# Side-chain replacements in a nanobody against ClpS

The target was the ATP-dependent Clp protease adapter protein ClpS from Pseudomonadota.

Target sequence: MSTSSQNDLLLAPSAQKSDVAQPDLFEVVLHNDDYTTMDFVIEVICRFFYQTAEVAEKLMLKVHFEGSAVVGIFPRDIAETKARQVIAYAREKGHPLMCSIRPQ

Starting nanobody, numbered sequentially along the chain: QVQLQESGGGLVQAGGSLRLSCAASGTSLSIYIVGWYRQAPGKEREFVATISWSGTTVYADSVKGRFTISRDNAKNTVYLQMNSLKPEDTAVYYCAVGDRDRMRYLYWGQGTQVTVSS

Predicted starting complex, target first:
């Protein structure tokens, strides 16, 4: 059922102090490839992750030379949505850019 | 057409310093990214530092705070200042040039040996 706050299995009126449910955070990761242009990576970072041009350039360089970089951190559903949006946008523009998520 | 020449390598005691140079001919480095990579015997080539066309720098964690990459556009040369050298910094160091249109390096130098004795 439906209510996330009451969707614990074996729900009982038990004392749960300080154990407030927090959404797990996920890193959104961009991955290097030989074909996506550097300018496109910068555009993606600015458009979908709301970074300044200066921060986006630094992140793009990390993608290029380290093979990948974390570009944002969100709750799971938002991270999944961001990754799908990036991939769809990249394919629309003809780039093989890959984007994944992982637990923080 | 584009040629990269590394220099400045050599033998140095641990704790010492060296400055590597990567001089380019056939193009201006000011419009490219330039990176330094290194390869120790029996290991894969690994990233060291990069400087972009706008002067933005990124460093590998293993060298951050000890190495500094810089560019002198008048000399068409990129430098890697290596301080507080450790035996694990021993490797052949390569410079590489990439442009904005690709997420890979277009040209590589031949490499310069750095040996750090304990």
């Amino acid at each position: 059922m439906s209510t996330s706050s009451q969707n614990d299995l074996l729900l009982a009126p038990s004392a749960q102090k300080s154990d407030v449910a927090q959404p797990d955070l996920f890193e959104v990761v961009l991955h290097n490839d030989d074909y996506t242009t550097m300018d496109f990576v910068i555009e993606v970072i600015c458009r979908f992750f709301y970074q300044t041009a200066e921060v986006a350039e630094k992140l793009m360089l990390k993608v290029h030379f380290e093979g990948s970089a974390v570009v944002g951190i969100f709750p799971r559903d938002i991270a999944e949505t961001k990754a799908r949006q990036v991939i769809a946008y990249a394919r629309e523009k003809g780039h093989p850019l890959m984007c994944s998520i992982r637990p923080q | 057409q584009v040629q990269l020449q590394e220099s400045g390598g050599g033998l140095v005691q641990a704790g010492g310093s060296l400055r590597l140079s990567c001089a380019a001919s056939g193009t201006s480095l000011s419009i490219y990214i330039v990176g330094w990579y290194r390869q120790a015997p029996g290991k894969e080539r690994e990233f060291v530092a990069t400087i972009s066309w706008s002067g933005t720098t990124v460093y590998a964690d293993s060298v951050k705070g000890r190495f500094t990459i810089s560019r002198d556009n008048a000399k068409n040369t990129v430098y890697l200042q290596m301080n507080s050298l450790k035996p694990e910094d021993t490797a052949v160091y390569y410079c590489a040039v990439g442009d904005r249109d690709r997420m890979r390096y277009l040209y590589w130098g031949q490499g310069t040996q750095v040996t750090v004795s304990s």

All structures and effects described here came from computational prediction of the interface, and none was measured.

Mutant 1. The starting nanobody was the first template, the best design so far. In CDR3, arginine 100, which made a backbone hydrogen bond with the target's Met38 and a salt bridge with its Asp39, was changed to lysine. The complex was predicted to form about as readily, and the template was kept. Lysine lost both interactions, but the binder's Asp101 took over the bond to Met38, which may have compensated.

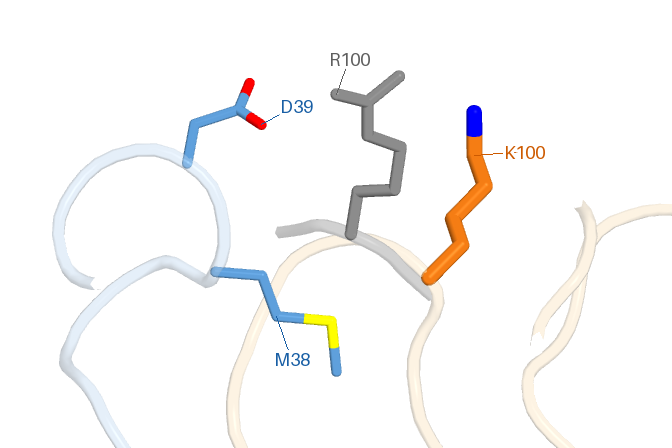
Arginine 100 to lysine near the target's Met38 and Asp39, with the old side chain gray, the new one orange and target residues blue. Throughout, dashed lines are the polar contacts of just the one model drawn; the text goes by what most predictions agree on, which may be fewer bonds.

Mutant 2. Aspartate 101 in CDR3, which only grazed the target's Thr37, was changed to asparagine. Predicted affinity held steady, and the template stayed. Asparagine made the same marginal contact, so the negative charge here seemed to matter little.

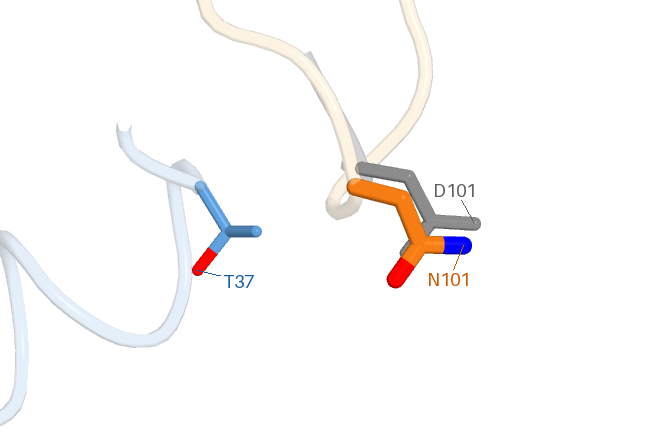
Aspartate 101 to asparagine, beside the target's Thr37.

Mutant 3. Isoleucine 33 in CDR1, which lay against the target's Met38, Leu61 and His64, was changed to alanine. Modelled binding improved, and this mutant became the template. Alanine gave up those contacts and met the target's Phe65 instead. The branched isoleucine may have been too bulky to let the two surfaces settle together.

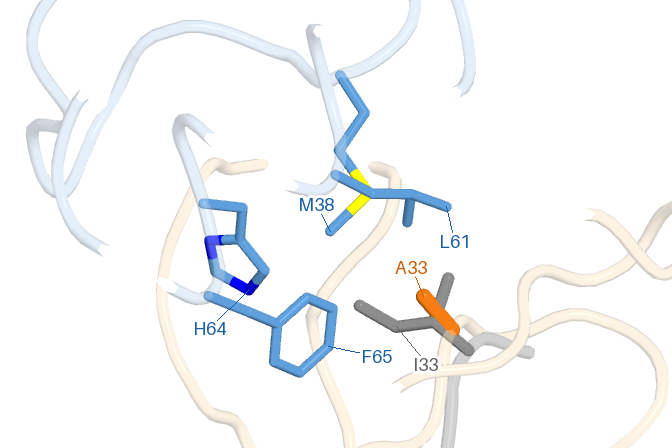
Isoleucine 33 to alanine, with the target's Met38, Leu61, His64 and Phe65.

Mutant 4. Isoleucine 31 in CDR1 was changed to serine, and tyrosine 105 in CDR3 to phenylalanine. The isoleucine had no lasting target contact, while the tyrosine rested on the target's His64 and Phe65 and hydrogen-bonded to the His64 backbone. The mutant was predicted to hold the target better than the template, and replaced it. Neither new residue made a steady contact, although the binder's Trp53 gained a hydrogen bond to the target's Glu57. The tyrosine hydroxyl appeared dispensable, but neither replacement could be credited alone.

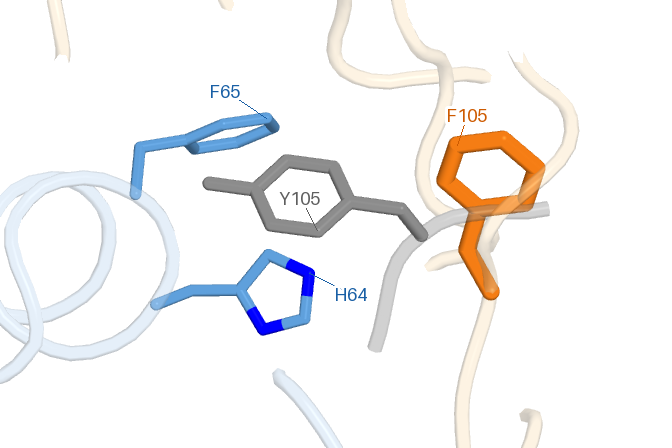
Tyrosine 105 to phenylalanine, with the target's His64 and Phe65.

Mutant 5. Serine 52 in CDR2 was changed to proline, and arginine 102 in CDR3 to glutamine. The serine hydrogen-bonded to the target's Glu57 and touched its Leu61, whereas the arginine only brushed its Thr37. The pair was expected to weaken binding greatly and was dropped. The complex could not be modelled reliably. Proline lacks a hydroxyl and constrains the backbone, so it may have distorted CDR2, though the glutamine could also have contributed.

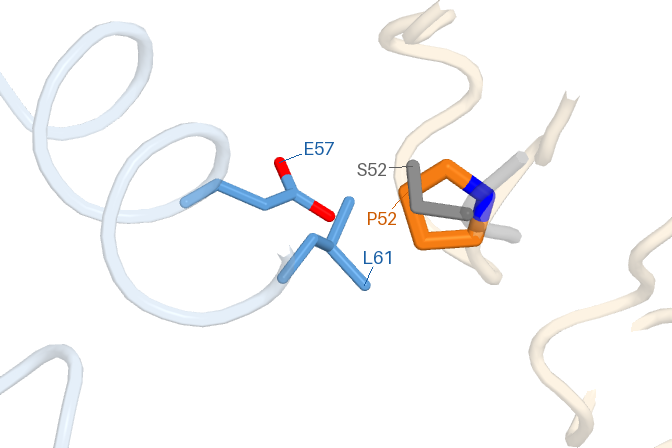
Serine 52 to proline, with the target's Glu57 and Leu61.

Mutant 6. In CDR2, threonine 57 was changed to valine and tyrosine 59 to serine, and in CDR3, arginine 104 to lysine. The first two just reached the target's Lys58 and Glu66, respectively, and the arginine lay against its Asp34 with a backbone hydrogen bond. The complex was predicted to form as readily as before, so the template stayed. The CDR2 positions remained peripheral. Lysine lost the hydrogen bond but still met Asp34, suggesting that either long, basic side chain suited this acidic neighbor.

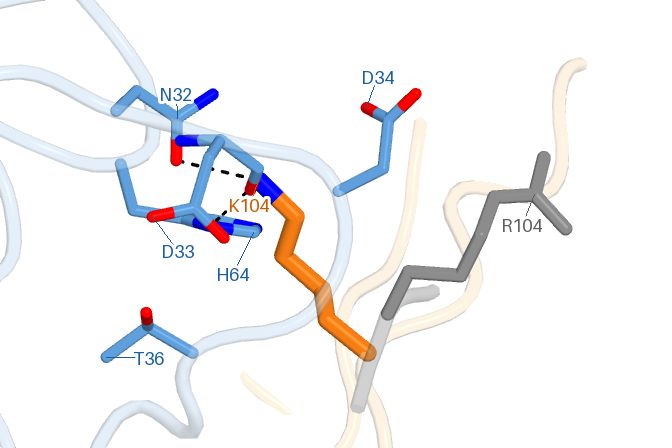
Arginine 104 to lysine, with the target's Asn32, Asp33, Asp34, Thr36 and His64.

Mutant 7. Valine 34 in CDR1 was changed to tryptophan, and arginine 102 to leucine. They had made only glancing contact with the target's Phe65 and Thr37, respectively. Computed affinity declined, and the mutant was discarded. Tryptophan found no steady partner, and leucine merely skimmed the target's Thr37 and Met38. Residue 34 usually points into a nanobody's core, where a large ring could disturb the fold, but the contacts did not explain the loss.

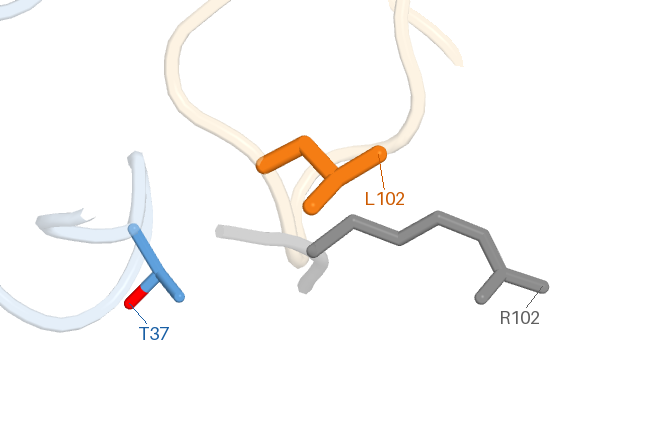
Arginine 102 to leucine, beside the target's Thr37.

Mutant 8. In CDR1, serine 28 was changed to threonine and serine 30 to glycine. Neither serine had a stable contact with the target. Predicted binding improved, and both replacements were carried forward. The new residues also stayed clear of the target, but in CDR3 Arg102 now lay against its Asp34 and Tyr35, and Met103 made a backbone hydrogen bond to its Asn32. The benefit was presumably indirect, perhaps through the way the loops sat together.

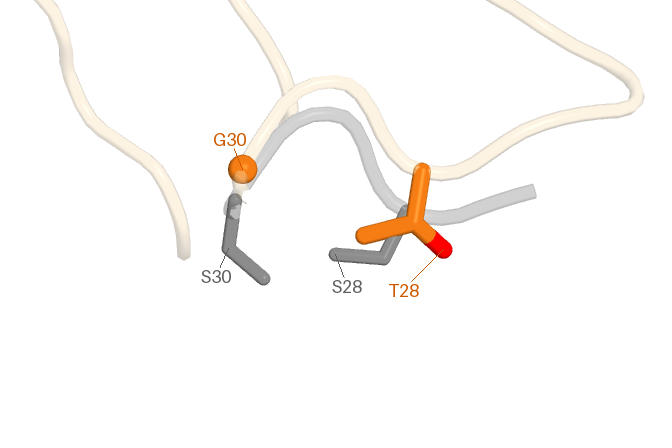
Serine 28 to threonine and serine 30 to glycine, with no target residue near enough to draw.

Mutant 9. Serine 54 in CDR2, which hydrogen-bonded to the target's Glu57, was changed to glycine. The mutant was predicted to hold the target less well than the template and was dropped. Glycine made no steady contact, the binder's Trp53 also lost its bond to Glu57, and its Arg102 left the target's Asp34 and Tyr35. Removing the hydroxyl and adding flexibility probably loosened this template's CDR2.

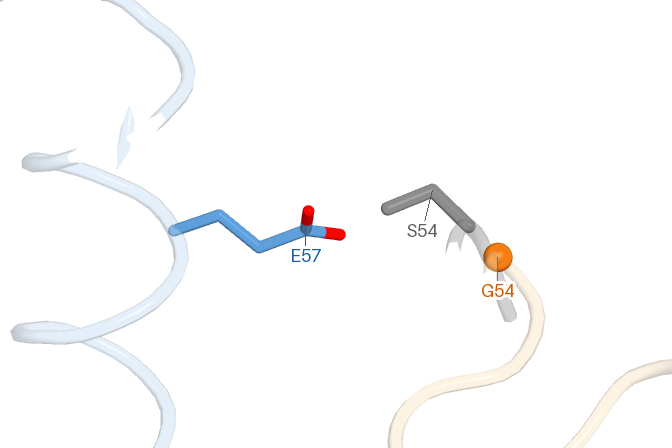
Serine 54 to glycine, beside the target's Glu57.

Mutant 10. Arginine 104, which rested against the target's Asp34, was changed to tyrosine. This was expected to weaken binding, and arginine was retained. Tyrosine hardly reached Asp34, the binder's Arg102 lost its contacts, and its Arg100 moved its backbone bond from the target's Met38 to Asp39. Since lysine had been tolerated in mutant 6, a flexible, positive side chain seemed to suit this spot better than a neutral ring.

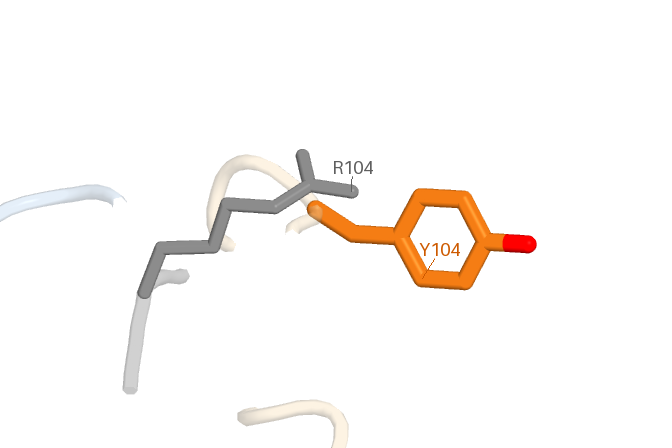
Arginine 104 to tyrosine, with the old binder laid onto the new pose and no target residue within drawing range.

Mutant 11. In CDR3, arginine 102 was changed to proline and methionine 103 to asparagine. The arginine touched the target's Asp34 and Tyr35. The methionine nestled among its Thr36, Met38, Val41, Met60, Val63 and His64, with backbone hydrogen bonds to Asn32, Thr36 and His64. The complex was predicted to form less readily, and the template stood. Both new residues only skirted the target's loop, and the binder's Arg104 and Phe105 lost their contacts too. A short, polar asparagine was probably a poor filler for this hydrophobic pocket, though proline may also have bent CDR3 away.

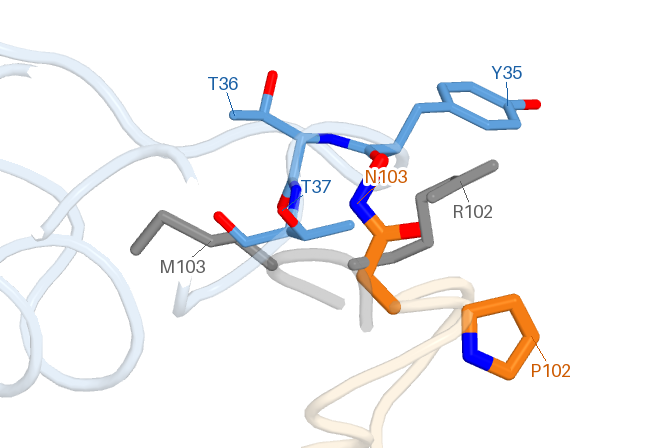
Methionine 103 to asparagine and arginine 102 to proline near the target's Tyr35, Thr36 and Thr37, with the old binder laid onto the new pose.

Mutant 12. Tryptophan 53 in CDR2, which lay against the target's Met38 and Met60 and hydrogen-bonded to its Glu57, was changed to threonine. Predicted affinity improved, giving a new template. Threonine made no steady contact, but CDR3 rearranged. Its Asp101 took the backbone bond to Met38 from Arg100, which also lost its salt bridge, and Arg104 gained a backbone bond to the target's His64. As at position 33, removing bulk near Met38 may have allowed better seating.

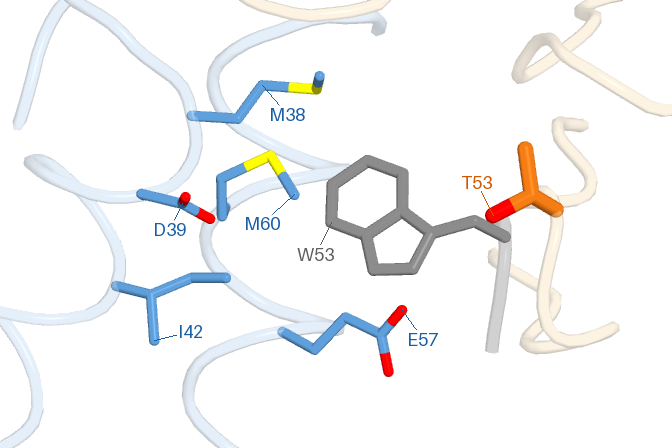
Tryptophan 53 to threonine, with the target's Met38, Asp39, Ile42, Glu57 and Met60.

Mutant 13. Glycine 35 in CDR1, at the edge of the target's Phe65, was changed to lysine, and arginine 102, against its Tyr35, to glutamate. Modelled binding was severely impaired, and neither replacement was kept. No trustworthy arrangement of the complex emerged. Lysine may have crowded Phe65, and glutamate may have been repelled by the target's Asp34.

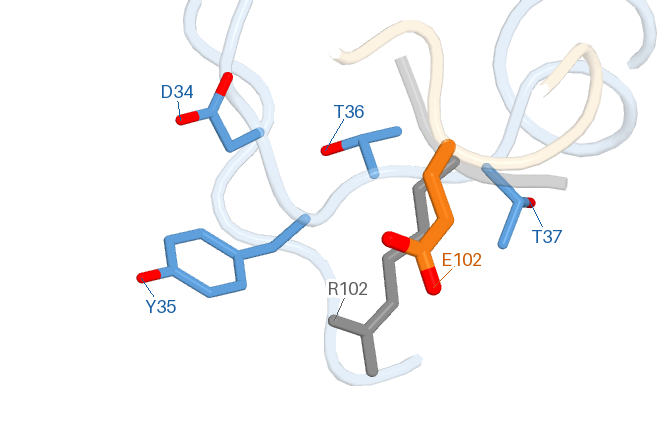
Arginine 102 to glutamate near the target's Asp34, Tyr35, Thr36 and Thr37, with the mutant laid onto the earlier design's pose.

Mutant 14. Alanine 33 was changed to asparagine, serine 52 to aspartate, and phenylalanine 105 to threonine. The alanine touched the target's Phe65, the serine bonded to its Glu57 and touched Leu61, and the phenylalanine had by now settled against its His64 and Phe65. The mutant was predicted to hold the target better and became the template. Asparagine kept Phe65 and aspartate kept Leu61, while threonine only grazed His64. Aspartate also put a like charge near Glu57, which lost its hydrogen bonds from the binder's Ser54 and Thr56. These contacts did not explain the gain, and no replacement could be singled out.

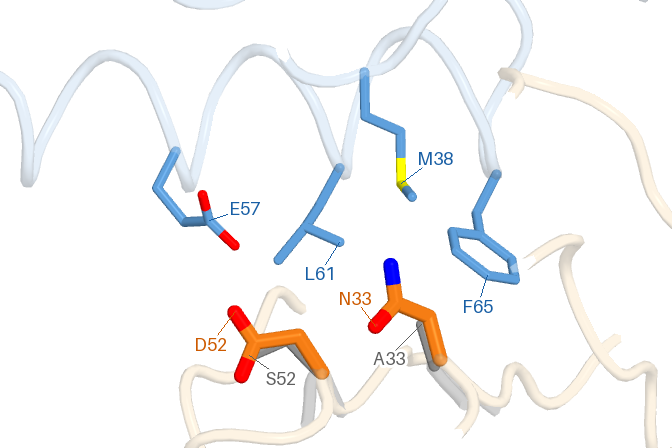
Serine 52 to aspartate and alanine 33 to asparagine, with the target's Met38, Glu57, Leu61 and Phe65.

Mutant 15. Aspartate 52, against the target's Leu61 and near its Glu57, was changed to arginine, and threonine 105, just touching its His64, to serine. The pair was expected to weaken binding sharply and was dropped. Arginine formed a salt bridge with Glu57 but left Leu61, serine remained marginal, and the binder's Arg104 lost its backbone bond to His64. Arginine's size may have outweighed its favorable charge, although the serine's part was not isolated.

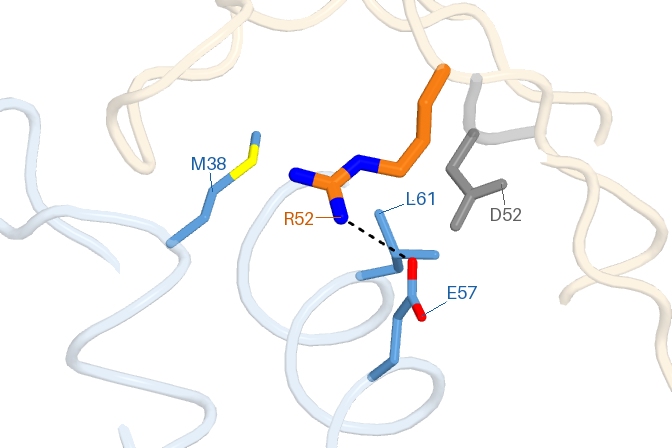
Aspartate 52 to arginine, with the target's Met38, Glu57 and Leu61.

Mutant 16. Glycine 35, bordering the target's Phe65, was changed to threonine, and arginine 102, on its Tyr35, to tyrosine. The complex was predicted to form far less readily, so the template remained. Threonine pressed against Phe65, and tyrosine met the target's Tyr35 and Thr37. However, the binder's framework Tyr37 lost its hydrogen bond to the Phe65 backbone, Asp52 left the target's Leu61, and Met103 left its Met60. The new contacts may have displaced more useful ones.

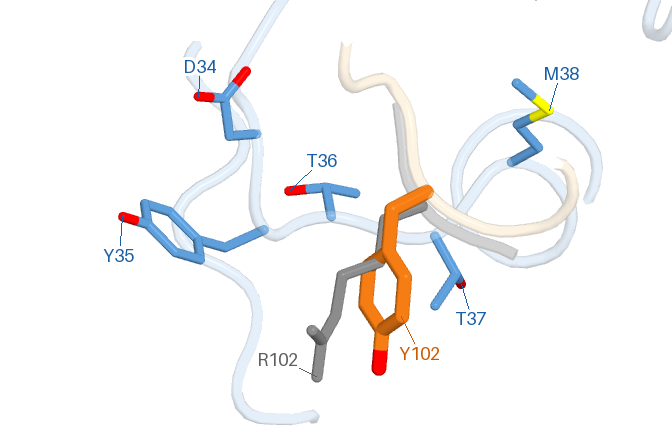
Arginine 102 to tyrosine, with the target's loop from Asp34 to Met38.

Mutant 17. Aspartate 52, which touched the target's Leu61 close to its Glu57, was changed to glutamate. Computed affinity declined steeply, and aspartate was retained. Glutamate still met Leu61 but now pressed directly on Glu57. The binder's Thr56 lost Leu61, and its Arg104 lost the bond to the target's His64. With the charge unchanged, the extra methylene probably brought crowding and closer repulsion.

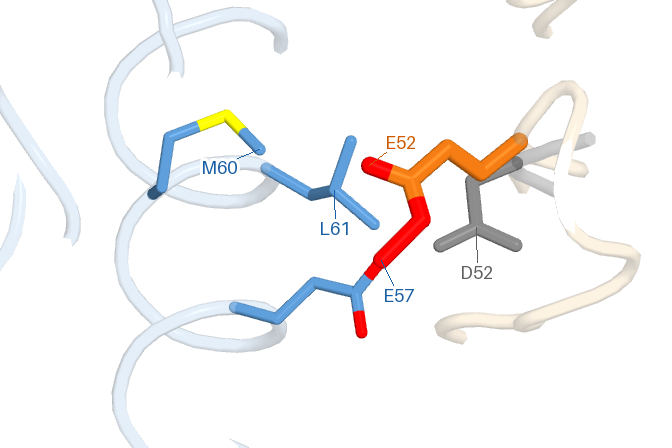
Aspartate 52 to glutamate, with the target's Glu57, Met60 and Leu61.

Mutant 18. Glycine 35, next to the target's Phe65, was changed to leucine, and arginine 102, against its Tyr35, to valine. Predicted binding was greatly impaired, and the template was kept. Leucine met Phe65 and valine lay along the target's loop from Asp34 to Thr37, but the binder's Met103 again lost the target's Met60, and its Thr56 lost Leu61. A side chain at 35 may have wedged the surfaces apart, though every replacement there came with one at 102.

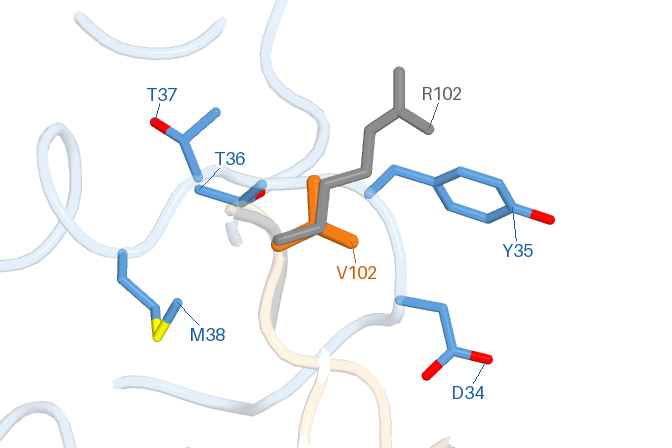
Arginine 102 to valine, with the target's loop from Asp34 to Met38.

The best design overall was mutant 14, predicted to bind far better than the starting nanobody and with a confidently modelled interface. Relative to the start it carried Thr28, Gly30, Ser31, Asn33, Asp52, Thr53 and Thr105.

Final nanobody: QVQLQESGGGLVQAGGSLRLSCAASGTTLGSYNVGWYRQAPGKEREFVATIDTSGTTVYADSVKGRFTISRDNAKNTVYLQMNSLKPEDTAVYYCAVGDRDRMRTLYWGQGTQVTVSS

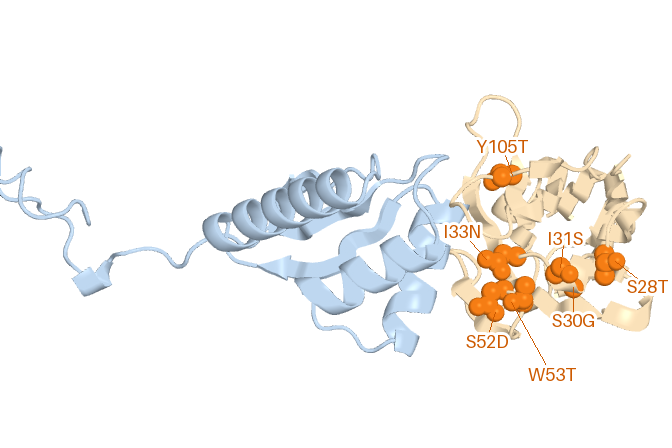
The whole final complex, with the target pale blue, the binder pale orange and the side chains that differ from the start as orange spheres.

The predictions favored a binder anchored by a long hydrophobic side chain at 103, where methionine sat among the target's Met38, Val41, Met60, Val63 and His64. Backbone hydrogen bonds from binder residues 101, 103 and 104 fastened CDR3 around that pocket. Beside it, arginine at 102 lay on the target's Tyr35, and a basic residue at 104 suited its Asp34. On the target's helix, Phe65 was enclosed by the binder's Asn33, Tyr37, Phe47 and Thr50, while Lys58 and Leu61 were covered by the binder's Thr56 and Val58.

Around these contacts, the predictions favored modest side chains: alanine or asparagine at 33, serine or aspartate at 52, and threonine rather than tryptophan at 53. They argued against a long side chain of either charge at 52, an aromatic ring at 104, and glycine at 54, at least while serine there bonded to the target's Glu57. Proline at 52, tryptophan at 34, asparagine at 103, and any replacement of Gly35 or Arg102 also fared poorly, though these were only tested in pairs. Added contacts, even a salt bridge, were no guarantee of better predicted binding.